# A nanobody against a Pseudomonas DUF2218 protein

The surface this nanobody covers on its target, a DUF2218 domain-containing protein from Pseudomonas, is mostly helical, with contributions from a strand and some loops. It presents arginines, histidines and a lysine alongside aromatic and aliphatic side chains.

Target sequence: MPESRATVSTEHAVRCVTRLCRHWSHKFQVSFDESRGEIFFDPARCVLTVIEGGLQVLIEAPDEATLDQLEPVVADHLQRMVADEALQISWQR

Starting nanobody: EVQLLESGGGEVQPGGSLRLSCAASGFTLGDYYIHWYRQAPGKQREWVSTIFFDGDIDYASSVKGRFTISRDNAKNTLYLQMSSLRAEDTAVYYCAKFGDGPFTTGEDDYWGQGTLVTVKP

This is the structural model for those sequences.
Amino acid sequence: MPESRATVSTEHAVRCVTRLCRHWSHKFQVSFDESRGEIFFDPARCVLTVIEGGLQVLIEAPDEATLDQLEPVVADHLQRMVADEALQISWQR
Amino acid sequence: EVQLLESGGGEVQPGGSLRLSCAASGFTLGDYYIHWYRQAPGKQREWVSTIFFDGDIDYASSVKGRFTISRDNAKNTLYLQMSSLRAEDTAVYYCAKFGDGPFTTGEDDYWGQGTLVTVKP
Repeated sequence: MPESRATVSTEHAVRCVTRLCRHWSHKFQVSFDESRGEIFFDPARCVLTVIEGGLQVLIEAPDEATLDQLEPVVADHLQRMVADEALQISWQR
Repeated sequence: EVQLLESGGGEVQPGGSLRLSCAASGFTLGDYYIHWYRQAPGKQREWVSTIFFDGDIDYASSVKGRFTISRDNAKNTLYLQMSSLRAEDTAVYYCAKFGDGPFTTGEDDYWGQGTLVTVKP
């Protein structure tokens, strides 16, 4: 599966993971704790992992067109979870 | 149809208090996170506070300790209790519901029309 990844520096990594996963849990299958979240958009998925100084974000999708669609959606929603902090999100494939 | 209607704005003296309301229709407010934003004349819209569907709450640093967000699920209404108001709190206050993103067809972000709060100089 095509993948896209970002490493995001933030003081609020746990907040990003838990808030994003709670936001989407009413619509998608989601599994999360304070260190990791997994969101199934079926057939795509997003994995967020808390690391020192921020988080890593993985998107797996069936094709590059779906990655093109999901990258801005995930980035926008992450930014909304920590409205006081400007996030720098750069996707790598 | 999703609608958000703010009320409770007005003029107030510095140090005063106001309570804003946001009546929601077309969706169950307790199933979503809902926000307060404000826009002062000549400025960009700025985030004020969020209440999440599980009751978690966050505030902008400029209002923390002075503003309290809450909701009444029976009335489908969001509130913002403002105290210790200052001239810099003068703005149009909006409530907002964010959409679920484009991957699942099509809820857009929804904003109310706003309610004006004026804190006298």

Residues are numbered sequentially along each chain, not by an antibody scheme. Every structure and outcome here is a computed prediction, and none has been checked by experiment.

At the outset, the binder's CDR1 loop lies against target H23, H26 and M81, while CDR2 meets target R15, R19 and R22. CDR3 reaches from target R80 to F41 and L70. Each mutant is made from the running best, initially the starting nanobody, and its changes carry forward only if it does better.

## The contacts of CDR2 and CDR3

Do F52Y and F98Q together compromise predicted binding?

Result: They don't; they strengthen it, and both enter the running best. Binder Y52 still rests on target R19 and adds hydrogen bonds to the backbone of R80 and M81. Binder Q98 keeps the contact with target R80 and also reaches H23 and H77. Polar groups plausibly suit these surroundings, but neither change can be credited alone.

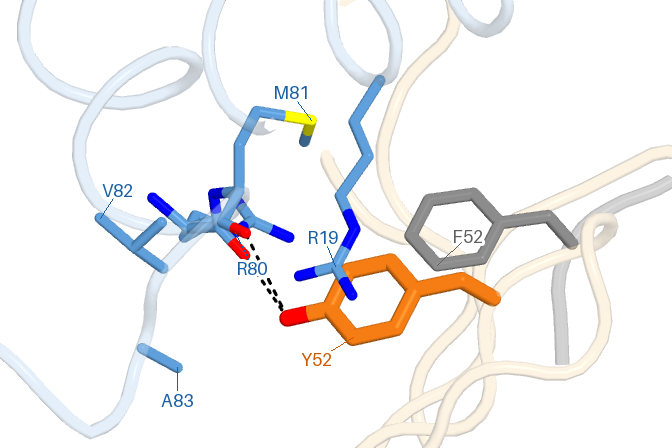
F52Y beside target R19, R80 and M81, with the old side chain gray, the new one orange and target residues blue. Dashes in these pictures mark polar contacts in a single prediction; the text goes by what most predictions agree on, which may be fewer bonds.

Do Y52F and F103Y make the modelled association less stable?

Result: No, stability is about the same, and the running best stands. Binder F52 gives up the backbone hydrogen bonds but lies against target R19 and M81. Binder Y103 keeps target L70 while losing F41 and Q69. The hydroxyl at 52 may be dispensable, though the paired change clouds that inference.

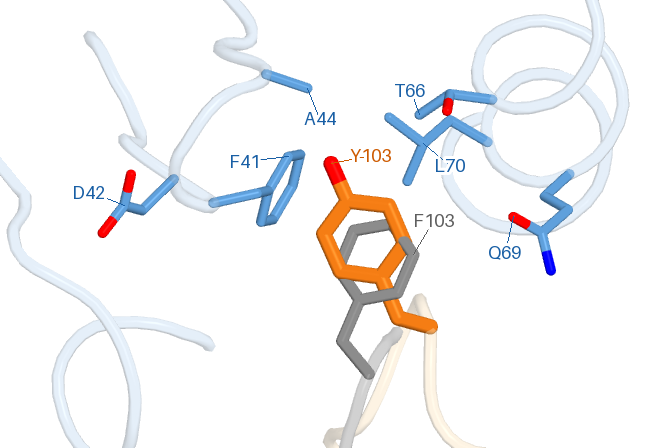
F103Y with target F41, T66, Q69 and L70.

Are G99H and G101Y predicted to make the binder stickier?

Result: No, less sticky. The binder's backbone at 99 keeps its hydrogen bond to target H77 but loses the one to H23. Binder G101 only grazes target W24, F28 and H77, and tyrosine leans on K27 instead. One or both glycines may be needed for the loop to settle.

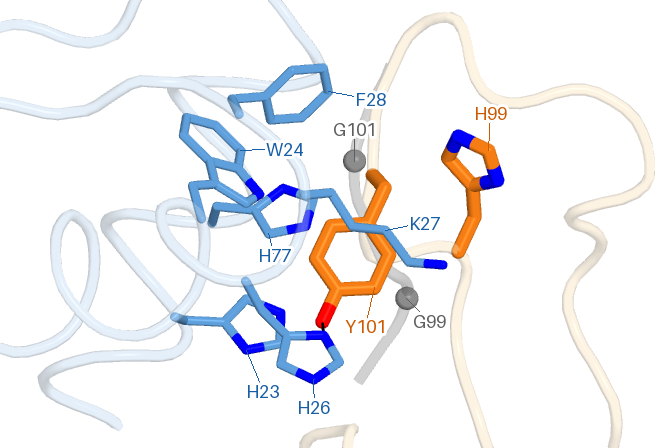
G99H and G101Y among target H23, W24, K27 and H77.

## Around target H77 and R80

If the Q98L mutant were built, would it be expected to beat the running best?

Result: Probably not; it would fall far short. Binder Q98 fits against target H23, H77 and R80, whereas the leucine mutant cannot be placed reliably on the target. A branched hydrocarbon probably suits these polar neighbours less well than an amide does.

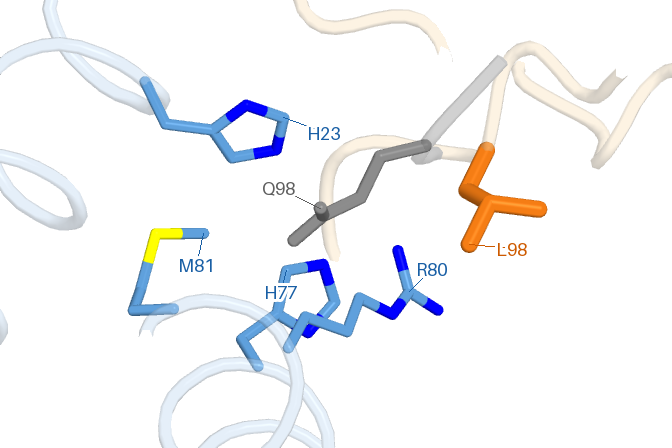
Q98L with target H23, H77, R80 and M81.

Does D109N reduce the binder's predicted affinity?

Result: Yes, it reduces it sharply. Binder D109, in CDR3, forms a salt bridge with target R80, and with asparagine no dependable binding arrangement emerges. The two side chains are nearly the same size, so the negative charge is likely what matters.

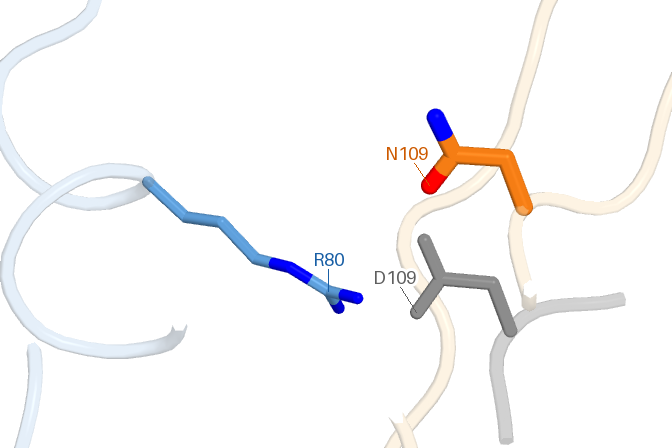
D109N beside target R80.

Does G101I compromise predicted binding?

Result: Yes, it is compromised. Binder I101 merely brushes target K27, in place of glycine's light contact with W24, F28 and H77. Next door, binder P102 comes away from target F41 and L70. A side chain at 101 seems to disturb the loop while offering little in return.

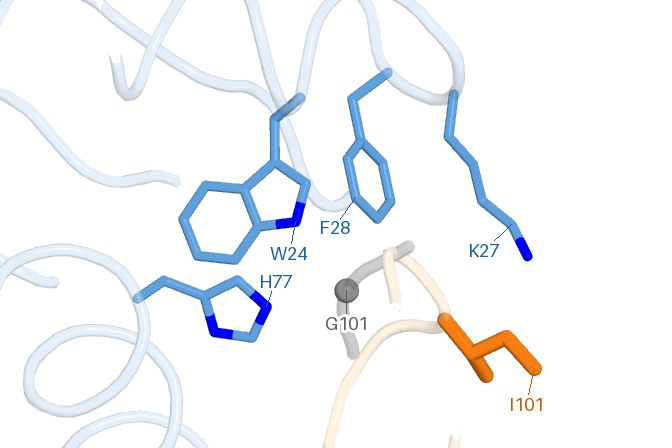
G101I with target W24, K27, F28 and H77.

Do G101L and F103M make the modelled association less stable?

Result: Yes, it becomes less stable. Binder L101 finds no lasting partner, and M103 holds target Q69 and L70 but not F41. Binder T105 gains target V73 and D76, while binder Q98 loses target H77. This suggests a shifted loop, consistent with a cost for replacing G101, although F103M may contribute.

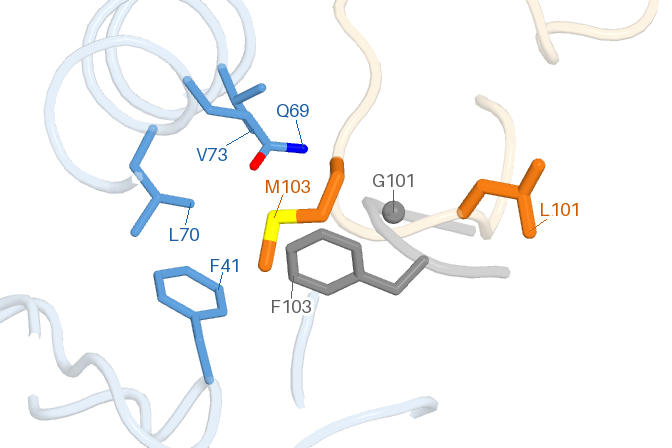
G101L and F103M near target F41, Q69, L70 and V73, with the old binder laid onto the new pose.

Are T50W and G99M predicted to make the binder stickier?

Result: No, far less sticky. Binder T50, in CDR2, has no regular contact with the target, while the backbone of G99 hydrogen-bonds to target H23 and H77. The mutant has no trustworthy bound structure, so crowding at either position is only a guess.

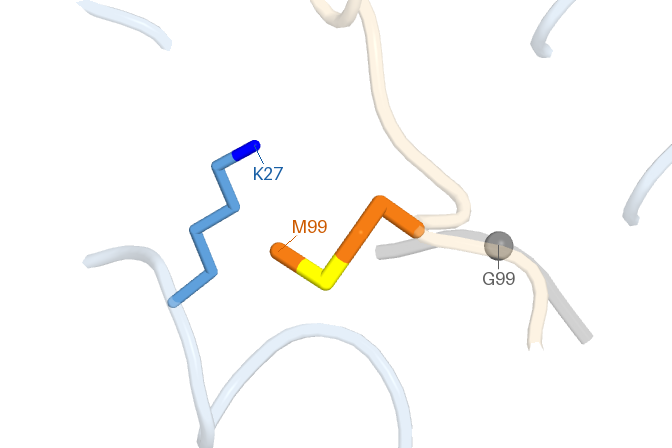
G99M beside target K27.

## The target's loops and hydrophobic patch

If a mutant with D58Y and F103H were built, would it be expected to beat the running best?

Result: Probably not; they would be even, so neither change is kept. Binder position 58 trades a salt bridge with target R19 for packing against loop residues A83 and D84. Binder H103 leaves target F41, Q69 and L70 and only skims V73 and H77. Gains elsewhere, including a hydrogen bond from binder H35 to target R80, may offset the losses.

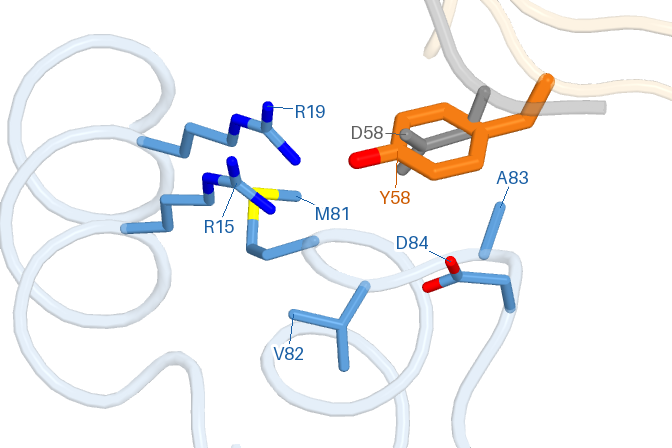
D58Y with target R15, R19, A83 and D84.

Do Y33M and P102F reduce predicted affinity?

Result: Yes, they reduce it. Binder Y33, in CDR1, touches target R19, H23 and M81, and binder P102 occupies the hydrophobic patch of target W24, F28, F41, L70 and V73. The mutant's placement is uncertain. Phenylalanine may be too bulky for the patch, but the two changes cannot be separated.

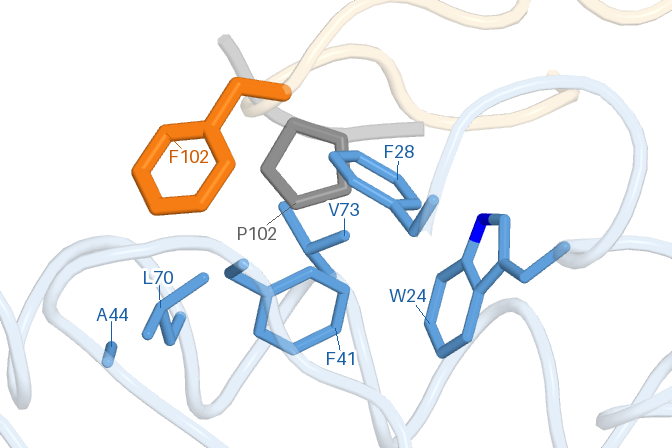
P102F among target W24, F28, F41, L70 and V73.

Do P102L and F103L compromise predicted binding?

Result: No, it is intact, though no better, and the running best stays. Binder L102 covers the same patch as proline, while L103 loses hold of target F41, Q69 and L70. The patch apparently accepts another aliphatic residue at 102, and the ring at 103 seems not to be essential.

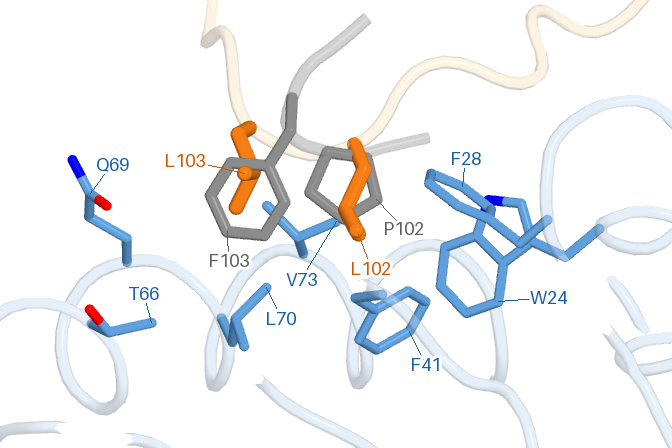
P102L and F103L with target W24, F28, F41, Q69 and L70.

## Around target R19, H23 and K27

Does Y33I make the modelled association less stable?

Result: No, it becomes more stable, and I33 joins the running best. Isoleucine keeps target M81 but gives up H23 and R19, including a hydrogen bond to the R19 backbone. Meanwhile, binder H35 gains target R80, binder F53 gains target R19, and binder Y52 exchanges its backbone partner, target R80, for A83. The smaller residue may let its neighbours seat better. The salt bridges from binder D58 and D100 to target R19 and K27 disappear, so neither looks essential.

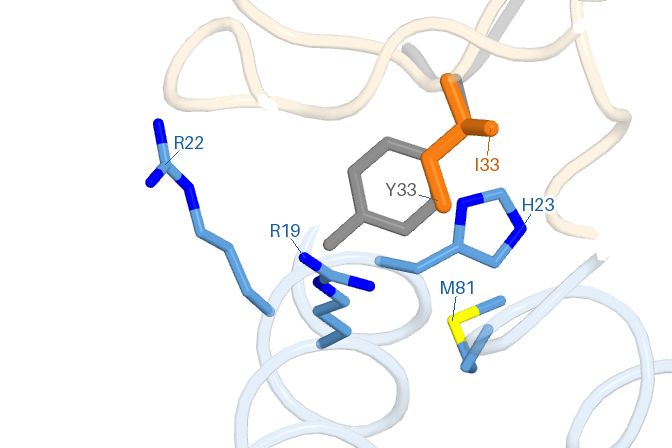
Y33I with target R19, R22, H23 and M81.

Are F53V and P102G predicted to make the binder stickier?

Result: No, much less sticky. Binder F53 lies across target R19, R22 and H23, and binder P102 against target F28 and F41. Neither smaller replacement keeps a steady contact. Lost packing is the likely cause, though each change's share is unknown.

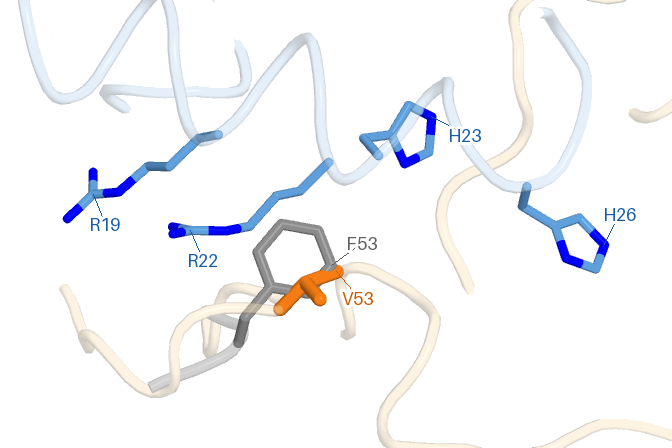
F53V with target R19, R22, H23 and H26.

If the Y52Q mutant were built, would it be expected to beat the running best?

Result: Probably not; it would trail by a wide margin. Binder Q52 still meets target R19 and hydrogen-bonds to the backbone, at R80 instead of A83, but loses M81. New salt bridges from binder D54 and D58 to target R22 and R19 do not compensate. Hydrogen bonding apparently cannot stand in for the aromatic ring.

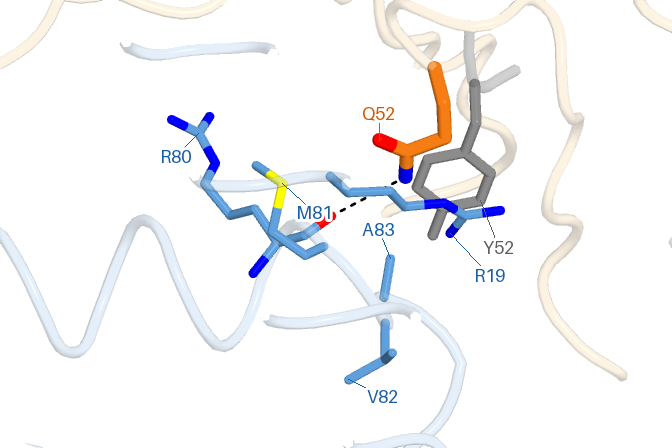
Y52Q with target R19, R80, M81 and A83.

Does G101K reduce predicted affinity?

Result: Yes, it reduces it. Binder K101 makes only glancing contact with target W24 and H77, which glycine already grazes, and binder H35 loses target R80. Like the uncharged replacements, lysine may deny the loop a shape or close approach that glycine permits.

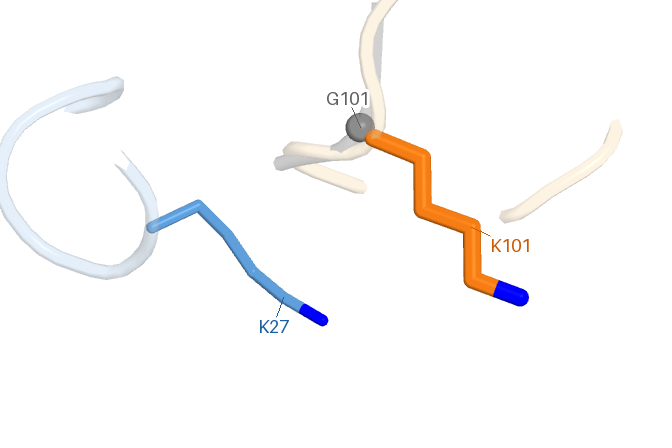
G101K beside target K27.

Does Q98E compromise predicted binding?

Result: Yes, it is compromised. Binder E98 hydrogen-bonds to target H23 but lacks glutamine's packing against H23 and R80, and binder H35 also parts from target R80. An acid near arginine looks attractive, yet this site seems to prefer the neutral amide, perhaps because binder D109 already supplies a countercharge.

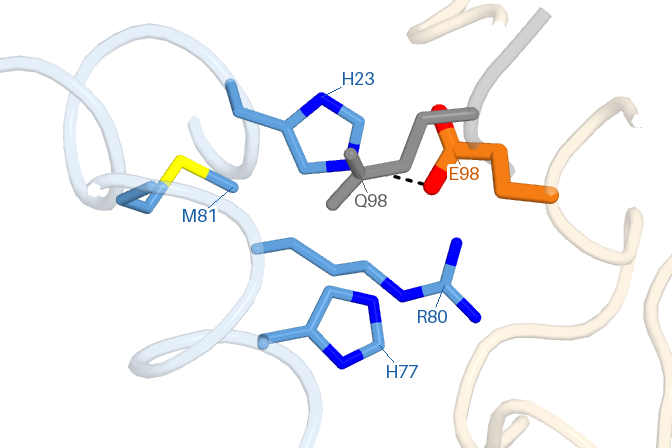
Q98E with target H23, H77, R80 and M81.

Does F53D make the modelled association less stable?

Result: No, it becomes more stable, and D53 is carried forward. The binder's ring, spread over target R19, R22 and H23, gives way to a carboxylate that forms a salt bridge with R22. Charge pairing probably suits this arginine-rich helix better than hydrophobic cover at this position.

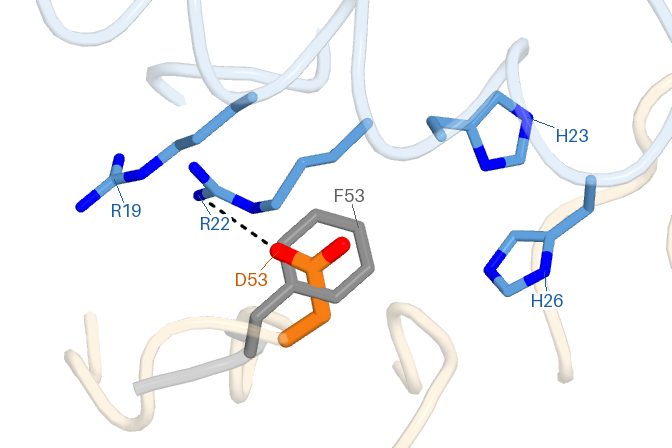
F53D with target R19, R22, H23 and H26.

## The packing at target F41 and M81

Is P102V predicted to make the binder stickier?

Result: Yes, stickier, and V102 enters the running best. By this stage binder P102 touches only target F28 and F41; valine also reaches W24, L70 and V73. Binder framework residue Y37 gains a hydrogen bond to target R80 as well. A compact, branched side chain seems to fill the patch more fully here.

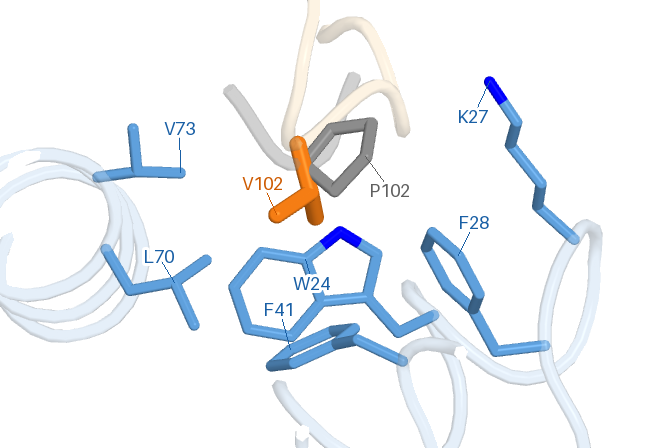
P102V among target W24, F28, F41, L70 and V73.

If the Y52T mutant were built, would it be expected to beat the running best?

Result: Probably not; it would fall far short. Binder T52 retains target R19 but loses M81 and the hydrogen bond to the A83 backbone. Binder H35 and Y37 also lose their hydrogen bonds to target R80. As with glutamine, the missing ring is the likely cause.

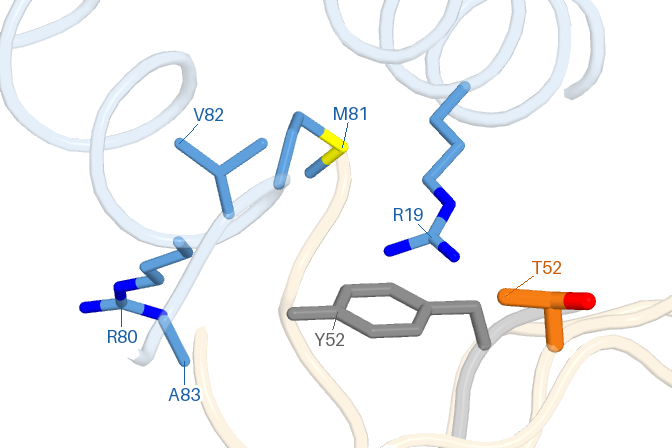
Y52T with target R19, R80, M81 and A83.

## The whole interface

The overall best design carries Y33I, F52Y, F53D, F98Q and P102V. It is predicted to bind far better than the starting nanobody, and its interface is modelled with confidence.

Final nanobody: EVQLLESGGGEVQPGGSLRLSCAASGFTLGDYIIHWYRQAPGKQREWVSTIYDDGDIDYASSVKGRFTISRDNAKNTLYLQMSSLRAEDTAVYYCAKQGDGVFTTGEDDYWGQGTLVTVKP

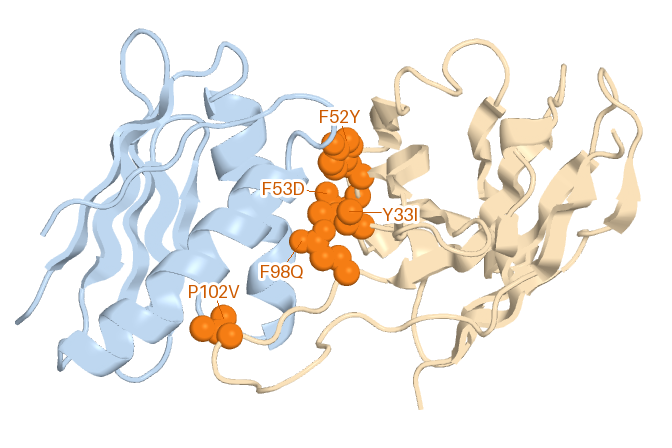
The final complex, with the target pale blue, the binder pale orange and side chains that differ from the start as orange spheres.

Around target R80, the predictions favor a polar set of binder residues: an acid at 109, a neutral glutamine at 98, and the hydrogen-bonding H35 and Y37, although these last two are never varied. Facing target R19 and R22, they favor aspartate at binder 53, alongside the salt bridges of binder D54 and D56.

For packing, they favor an aromatic ring at binder 52 spanning target R19 and M81, isoleucine at binder 33 against target H23 and M81, and a compact aliphatic residue, valine, at binder 102 in the hydrophobic patch. Binder positions 58 and 103 appear more forgiving, judging only from paired changes.

The predictions argue against neutralizing binder D109, removing the ring at 52, placing leucine or glutamate at 98, or replacing G101. With less certainty, since those changes come in pairs, they also discourage replacing binder G99 or putting glycine or phenylalanine at 102.